Our target is the beta-subunit of a geranylgeranyltransferase or farnesyltransferase from Rhodopirellula maiorica, or possibly one domain of it: MDHTATIEFLSEMQSDEGGMTANTRIPFADLLSTCTGLITLVDLDATSVVNVGAMQKYARMMQRSPGGFVGLSLDDTTDVEYTFYGIASLALCESVIQG

Our starting binder is an antibody Fv: VH: EVQLQESGPSLVKPSQTLSLTCSVTGDSSKYFAWSWIRKFPGNKLEYMGYIFNNGVSDYHPSLKSRISITRDTSKNQYYLQLNSVTTEDTATYYCASDNGDVWGAGTTVTVSS VL: DIVLTQSPATLSVTPGDSVSLSCRASQSINKNLHWYQQKSHESPRLLIKYASTLVSGIPSRFSGSGSGTDFTLSINSVETEDFGMYFCQQEYSALYTFGGGTKLEIK

The two are predicted to dock like this:
């Protein structure tokens, strides 16, 4: 399978917030897209096409003080699914950065 | 256009807490995070930590046990507290947008008896 | 921590000379490297983002190159306002680090 087009698509999904958007028409990053996009880049050995430090900050920003993560920056409601994506994103970012 | 200004004491005694304020004026709407950086005598820069607009913060591991970065959204101000200071904390302290676009003028703090 | 080593520590030049400043990272940081200038009695000013992207308003005599561990800031035909300190900074990790700096001074 040709991975070049997939990697190029993912490289364009990182927003100014640092997370990833679901596609070019959605202006907001979300934790699902961020986590799944990062997992895909790790699997394709292509994490160099995104700013992993910015993703780390984005995932950290989604964490709320009572615990749990939100899926969008404007969302106030934590849930279990987004908490998984947040923790996974942070763990993946740390793994990439540590080498 | 946005402007940053640091304020606080210029002299702090050892073992006390250093408290600084960063005041943000102008249109800050395009900035997501704010940071504190210090410059030691001898021109060495240290990134201390950051805070997002929603109040979530993180700190460099070497400072984590004694640093706090907080905010007051009603005043558009960000605060640095550094506990248990020693003479090695003597530096010029800057606040900046975390993307490095805008810096305050800096405030020099001397830690001395 | 990602350590950034800048060399030389001091570079003495005459206006009109062209110079290169080095920054070496302790691990690969891709292109996540920024360059700052700090003149005497001024705050740091961002010059170059992501190794090679010139910040708006910065003179075109400044340029950056490199990837991985080795990075270079170049100044083509140094002007008198260019003297001061130059720092590299990594954004590969969320908790940034700076290099030790290079002082550019008049010969």
């Amino acid at each position: 399978m040709d991975h070049t087009a997939t990697i190029e698509f993912l490289s364009e999904m990182q927003s100014d917030e640092g997370g990833m958007t679901a596609n070019t028409r959605i202006p907001f990053a979300d934790l699902l897209s961020t986590c799944t996009g990062l997992i895909t880049l790790v699997d394709l050995d292509a994490t160099s096409v995104v700013n992993v430090g910015a993703m780390q900050k984005y995932a950290r920003m989604m964490q709320r003080s009572p615990g749990g993560f939100v899926g969008l920056s404007l969302d106030d409601t934590t849930d279990v699914e987004y908490t998984f994506y947040g923790i996974a994103s942070l763990a993946l970012c740390e793994s990439v950065i540590q080498g | 256009e946005v402007q940053l200004q640091e304020s606080g004491p210029s002299l702090v005694k050892p073992s006390q807490t250093l408290s600084l304020t960063c005041s943000v004026t102008g249109d800050s709407s395009k900035y997501f995070a704010w940071s504190w950086i210090r410059k030691f005598p001898g021109n060495k820069l240290e990134y201390m930590g950051y805070i997002f607009n929603n109040g979530v913060s993180d700190y460099h591991p070497s400072l984590k046990s004694r640093i706090s970065i907080t905010r007051d959204t009603s005043k558009n101000q960000y605060y640095l507290q550094l506990n248990s200071v020693t003479t090695e904390d003597t530096a010029t302290y800057y606040c900046a947008s975390d993307n490095g676009d805008v810096w305050g003028a800096g405030t020099t703090v001397t830690v001395s008896s | 921590d990602i350590v950034l080593t800048q060399s030389p520590a001091t570079l003495s030049v005459t206006p009109g000379d062209s110079v290169s400043l080095s920054c070496r990272a302790s691990q690969s940081i891709n292109k996540n490297l920024h360059w700052y200038q700090q003149k005497s009695h001024e705050s740091p000013r961002l010059l170059i983002k992501y190794a090679s992207t010139l910040v708006s308003g910065i003179p075109s005599r400044f340029s950056g190159s490199g990837s991985g561990t080795d990075f270079t800031l170049s100044i083509n035909s140094v002007e008198t306002e260019d003297f001061g300190m130059y720092f590299c900074q990594q954004e590969y990790s969320a908790l940034y680090t700076f290099g030790g700096g290079t002082k550019l001074e008049i010969k």

Numbering runs sequentially along each chain. Binder residues carry a VH or VL label, and the others are the target's. The site is a largely helical stretch from S48 to M61, with I97 and E17 nearby. VH faces the positively charged K57 and R60, while VL meets N51 and I97 and also reaches K57. Every structure and effect here comes from computational prediction, not measurement.

We begin with VH V56→Q, VL Y92→Q and VL Y96→Q. The valine grazes R60, M61 and Q63, VL Y92 lies against I97 and bonds backbone to backbone with G53, and VL Y96 hydrogen-bonds to K57. In this binder, the mutations reduce predicted binding. No reliable pose emerges, though losing both aromatic rings may contribute.

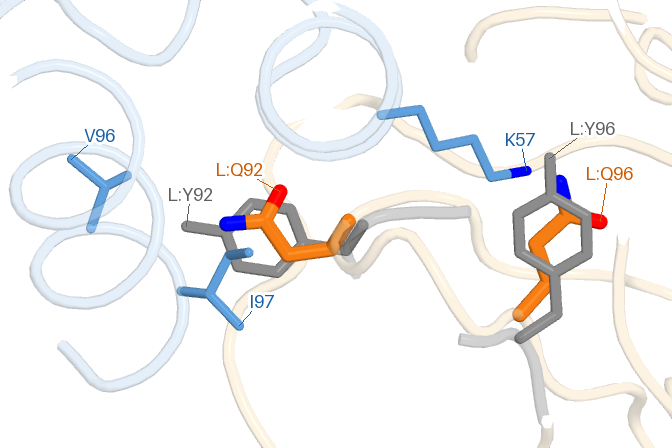
VL Y92→Q and Y96→Q near target K57, V96 and I97, with old side chains gray, new ones orange and target residues blue. Dashes in these pictures mark polar contacts in a single prediction; the text follows the consensus of the predictions, so the two can differ.

Now take VH F32→Y, VH D98→Y and VL S93→Y. The original residues touch E17, form a salt bridge with K57 and rest on I97, respectively. This mutant's predicted binding is far weaker than that of the starting design. Its placement is uncertain, but added bulk and the loss of a charge partner for K57 are plausible causes.

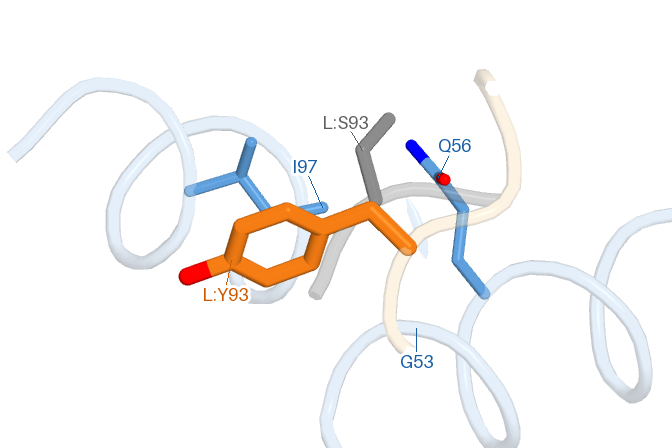
VL S93→Y beside target G53, Q56 and I97.

The same positions, facing E17, K57 and I97, next receive VH F32→H, VH D98→T and VL S93→T. Here's what that does: it sharply lowers predicted affinity. Again the pose is unresolved. These side chains are smaller, so bulk alone seems an unlikely explanation for both results.

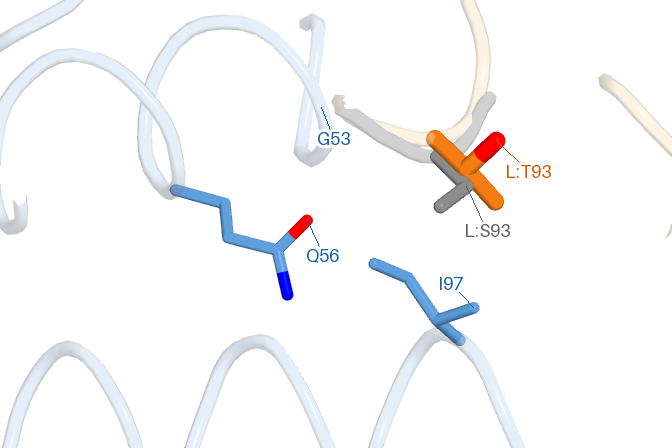
VL S93→T beside target G53, Q56 and I97.

Consider VH D58→S, VL N32→Q and VL Y92→L. These alter the salt bridge to R60, a hydrogen bond to N51 and the ring against I97. Introduced into the starting design, they produce a large loss in predicted binding. Without a trustworthy structure, we cannot apportion the loss.

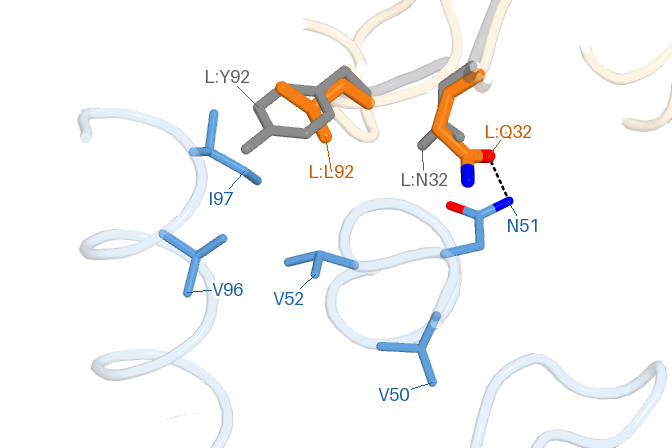
VL Y92→L and N32→Q near target N51, V52 and I97.

VH D58→N, VL N30→K and VL E91→D change residues that pair with R60, touch S48 and hydrogen-bond to N51, in that order. Together they greatly reduce predicted binding. The model cannot settle on a pose, but making the binder more positive may suit this basic site poorly.

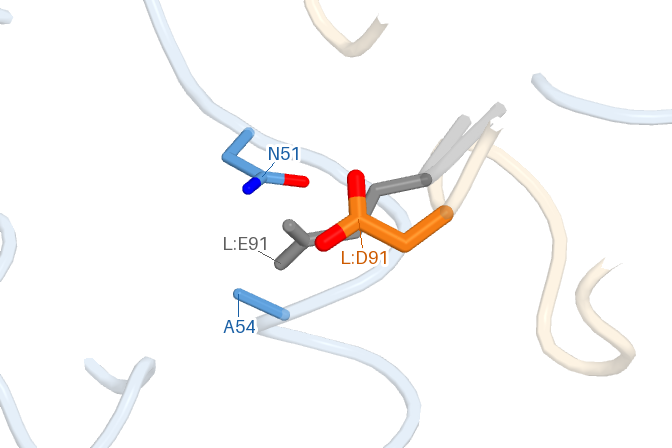
VL E91→D near target N51 and A54, with the mutant laid onto the earlier design's pose.

Next come VH F52→L, VH N54→Q and VL N30→L. The phenylalanine lies against K57 and M61, VH N54 bonds to the M61 backbone, and VL N30 touches S48. Predicted binding is much weaker than that of the starting design. No dependable complex appears, and any of these mutations could be responsible.

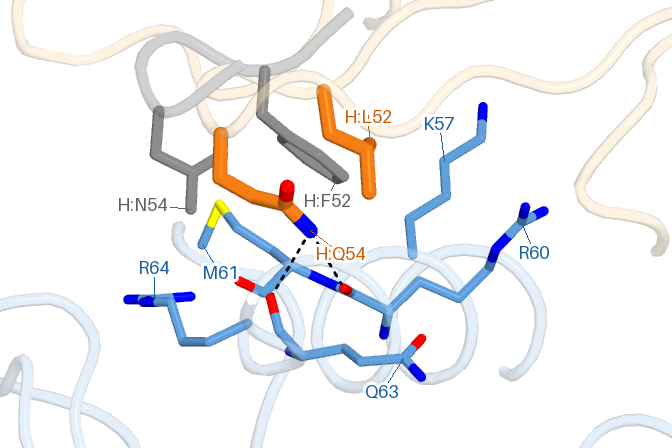
VH F52→L and N54→Q near target K57, R60 and M61.

VL Y96→E replaces the CDR-L3 tyrosine that both leans on K57 and hydrogen-bonds to it. This keeps predicted affinity about unchanged. The glutamate makes a salt bridge with K57, while VL A94 loses its backbone bond to that lysine, so the gains and losses may cancel. We keep the tyrosine.

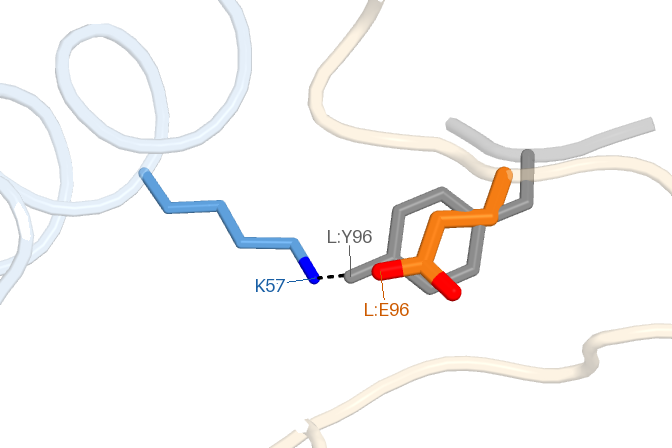
VL Y96→E beside target K57.

With VH F32→R, VH F52→R and VH S57→L, we replace the rings against E17, K57 and M61, plus a serine that skims R60. The result is a large loss in predicted binding. The pose is doubtful, but arginines so near K57 and R60 could well be repelled.

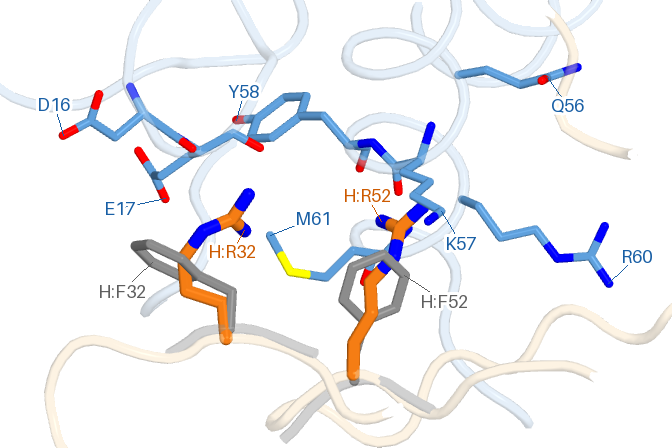
VH F52→R and F32→R near target E17, K57, R60 and M61, with the mutant laid onto the earlier design's pose.

VH F32→Y alone adds a hydroxyl to the CDR-H1 ring touching E17. In this binder, it does not appreciably alter predicted binding, and we leave it behind. The tyrosine reaches D16 as well, to no evident benefit. That points to VH D98→Y or VL S93→Y as the trouble in the earlier combination.

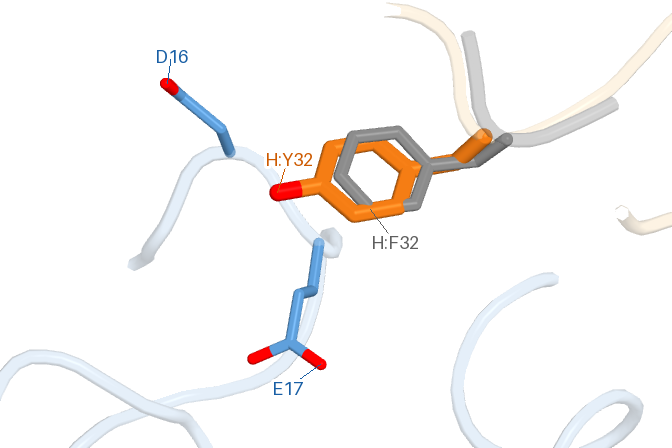
VH F32→Y beside target D16 and E17.

Now take VH Y50→D, VH D58→N and VH D98→L, which remove a ring against K57 and the salt bridges to R60 and K57. Predicted binding is on par with the starting design, which we retain. VH D50 now pairs with K57, VH L98 rests against that lysine, and VH N58 only brushes R60. Apparently K57 can take its countercharge from another position.

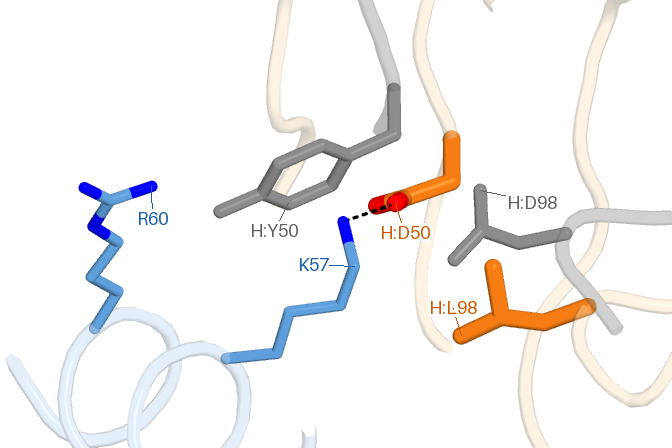
VH Y50→D and D98→L near target K57 and R60.

VH F52→L, on its own, swaps the CDR-H2 ring against K57 and M61 for a branched side chain. This raises predicted affinity, giving us the best design so far. Leucine contacts K57, R60 and M61, VH Y50 gains a hydrogen bond to R60, and VH N54 gains one to its backbone, although VL N32 loses its bond to N51. The smaller residue probably lets the loop settle closer. The earlier loss with this leucine therefore seems to involve its companion mutations.

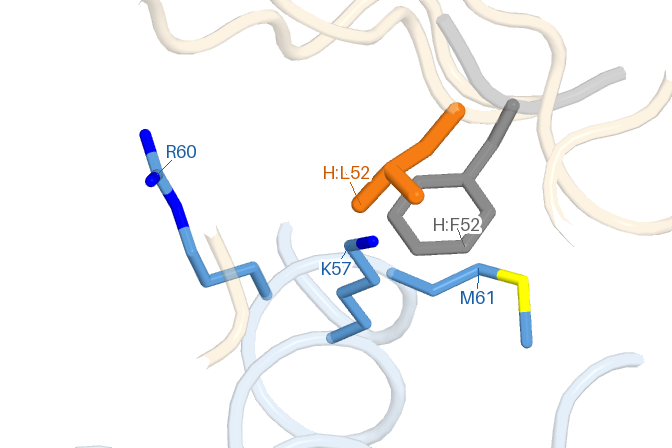
VH F52→L against target K57, R60 and M61.

On that background we try VH S57→D, VL Y50→T and VL E91→L. The serine makes a backbone hydrogen bond with R60, and both VL residues hydrogen-bond to N51. These mutations produce a loss in predicted binding. VH D57 only grazes R60, VL T50 has no lasting contact, and VL L91 bonds to N51 through backbone. VL N32 regains N51, but that apparently cannot cover the losses, which include VL Y92 leaving I97.

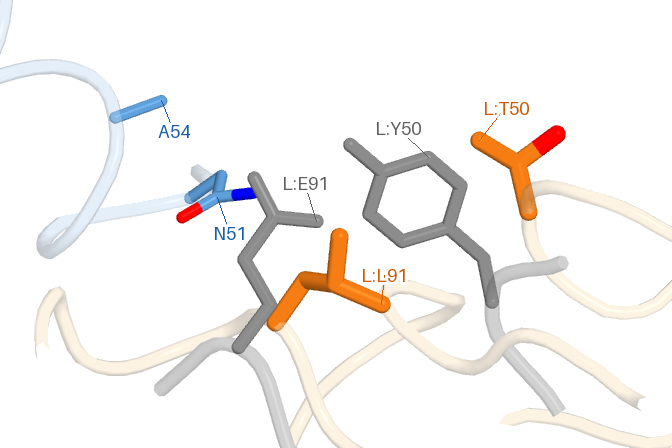
VL E91→L and Y50→T near target N51 and A54.

VH Y50→E replaces the tyrosine that lies along K57 and hydrogen-bonds to R60. It greatly reduces predicted binding, and no credible pose remains. Charge alone does not explain this, since aspartate was tolerated here when neighboring acids were removed. Perhaps glutamate crowds the acids still present, or the ring matters more beside VH L52.

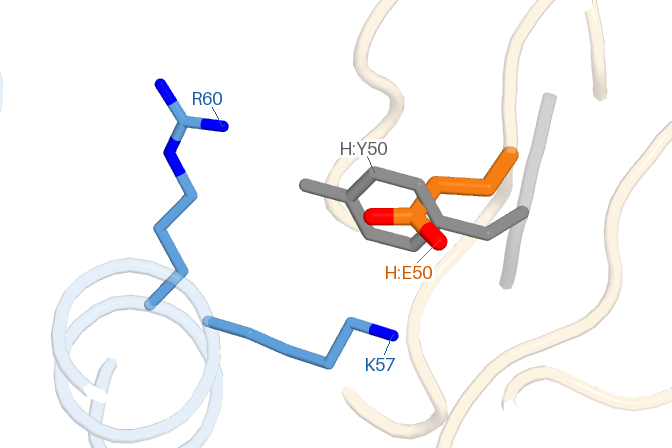
VH Y50→E near target K57 and R60.

VL Y92→N changes the residue that rests on I97 and shares a backbone bond with G53. Predicted binding is on par with the best design so far, so the tyrosine stays. Asparagine makes only glancing contact with both, while VL S93 moves against I97, possibly compensating.

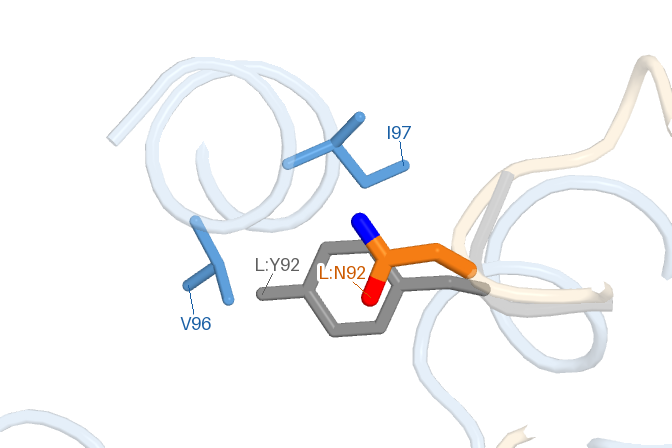
VL Y92→N near target V96 and I97.

Next are VH V56→N, VL E91→S and VL S93→G. The valine sits against R60, the glutamate hydrogen-bonds to N51, and the serine skims G53, Q56 and I97. Together they raise predicted affinity, and we carry all three forward. VH N56 bonds to the backbone of R60 and Q63, VL S91 makes a backbone bond with N51, and the glycine's contacts stay slight. VL N30 and VL N32 gain bonds to the S48 backbone and N51, while VH F32 leaves E17. Smaller CDR-L3 residues may allow a closer fit, but no single mutation can claim the gain.

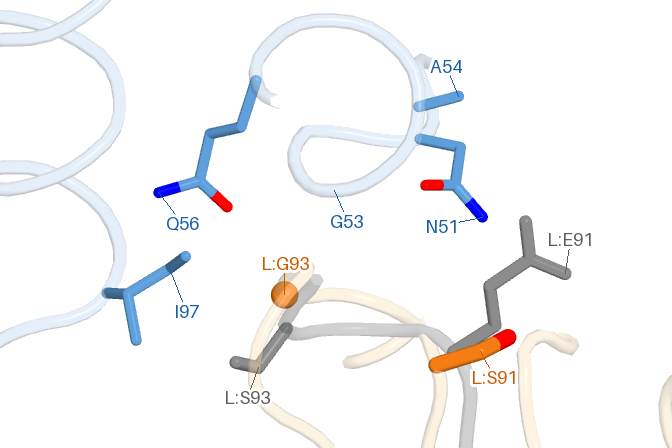
VL E91→S and S93→G near target N51, G53, Q56 and I97.

VH N53→H, VH D58→E and VL A94→Q alter an asparagine with no stable contact, the salt bridge to R60, and an alanine nestled against G53, Q56 and K57. They produce a large loss in predicted binding. The structure is unreliable, though glutamine may be too big for the alanine's place against the helix.

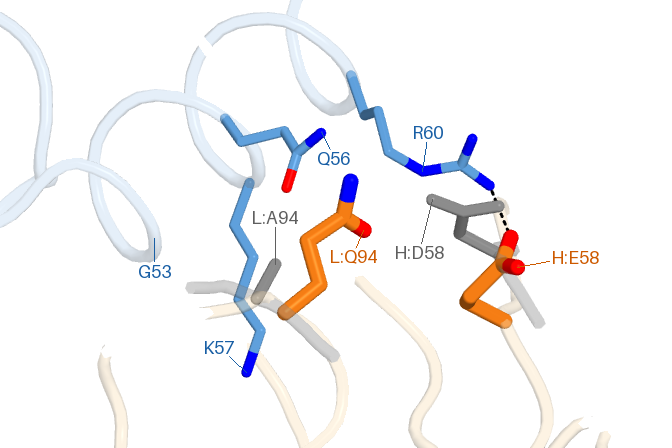
VL A94→Q and VH D58→E near target G53, Q56, K57 and R60.

VH S28→T changes a CDR-H1 residue that makes no consistent contact with the target. It leaves predicted binding essentially unaltered and is not kept. Threonine also stays clear, so its extra methyl presumably has nothing to engage.

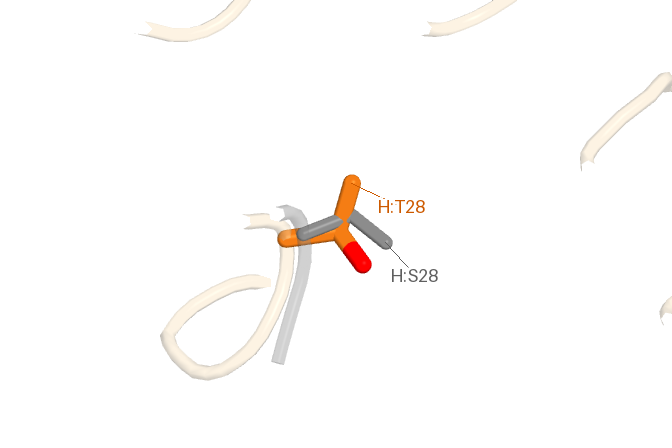
VH S28→T, with no target residue close enough to draw.

Now consider VH F32→V, VH N99→D and VH G100→L. The phenylalanine by now only brushes K57, and the CDR-H3 pair has no persistent target contact. Predicted binding is stronger than that of the best design so far, and we keep all three. None of the new residues holds a contact, so contacts do not explain the gain. A reshaped loop or added negative charge might.

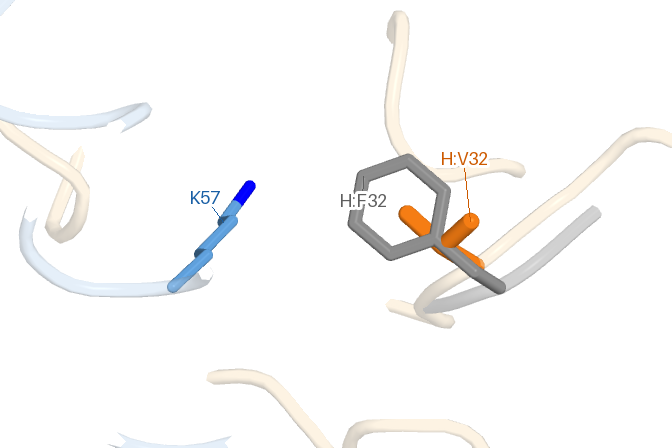
VH F32→V near target K57.

That mutant is the best overall, with a confidently modelled interface and far stronger predicted binding than the start: VH: EVQLQESGPSLVKPSQTLSLTCSVTGDSSKYVAWSWIRKFPGNKLEYMGYILNNGNSDYHPSLKSRISITRDTSKNQYYLQLNSVTTEDTATYYCASDDLDVWGAGTTVTVSS VL: DIVLTQSPATLSVTPGDSVSLSCRASQSINKNLHWYQQKSHESPRLLIKYASTLVSGIPSRFSGSGSGTDFTLSINSVETEDFGMYFCQQSYGALYTFGGGTKLEIK

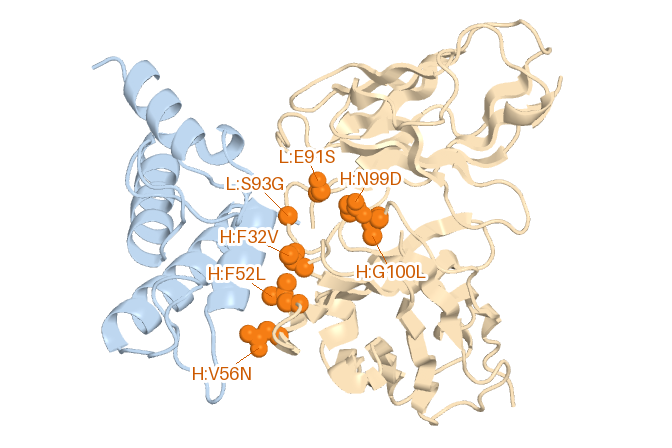
The final complex, with the target pale blue, the binder pale orange and the changed side chains as orange spheres.

So what does this target want? Around K57 and R60, the predictions favor acidic partners, here VH D98 and VH D58, with hydrogen bonds from VH Y50 and VL Y96, although some of these can be traded. They favor leucine over phenylalanine at VH 52, against M61, the one gain traced to a single mutation. Beside it, short amides at VH 54 and 56 engage the target backbone from R60 to Q63.

On the VL side, the favored design has asparagines at 30 and 32 for S48 and N51, and small residues at 91, 93 and 94. VL Y92 spreads across the surface from S48 to I97, though asparagine did about as well earlier, and VL D1, I2 and Q27 hold the target's tail.

The predictions argue against glutamate at VH 50. Less certainly, because these mutations came in groups, they discourage positive charge near K57 and R60, larger residues at VL 93 and 94, and removing the acidic partner of K57 without supplying another.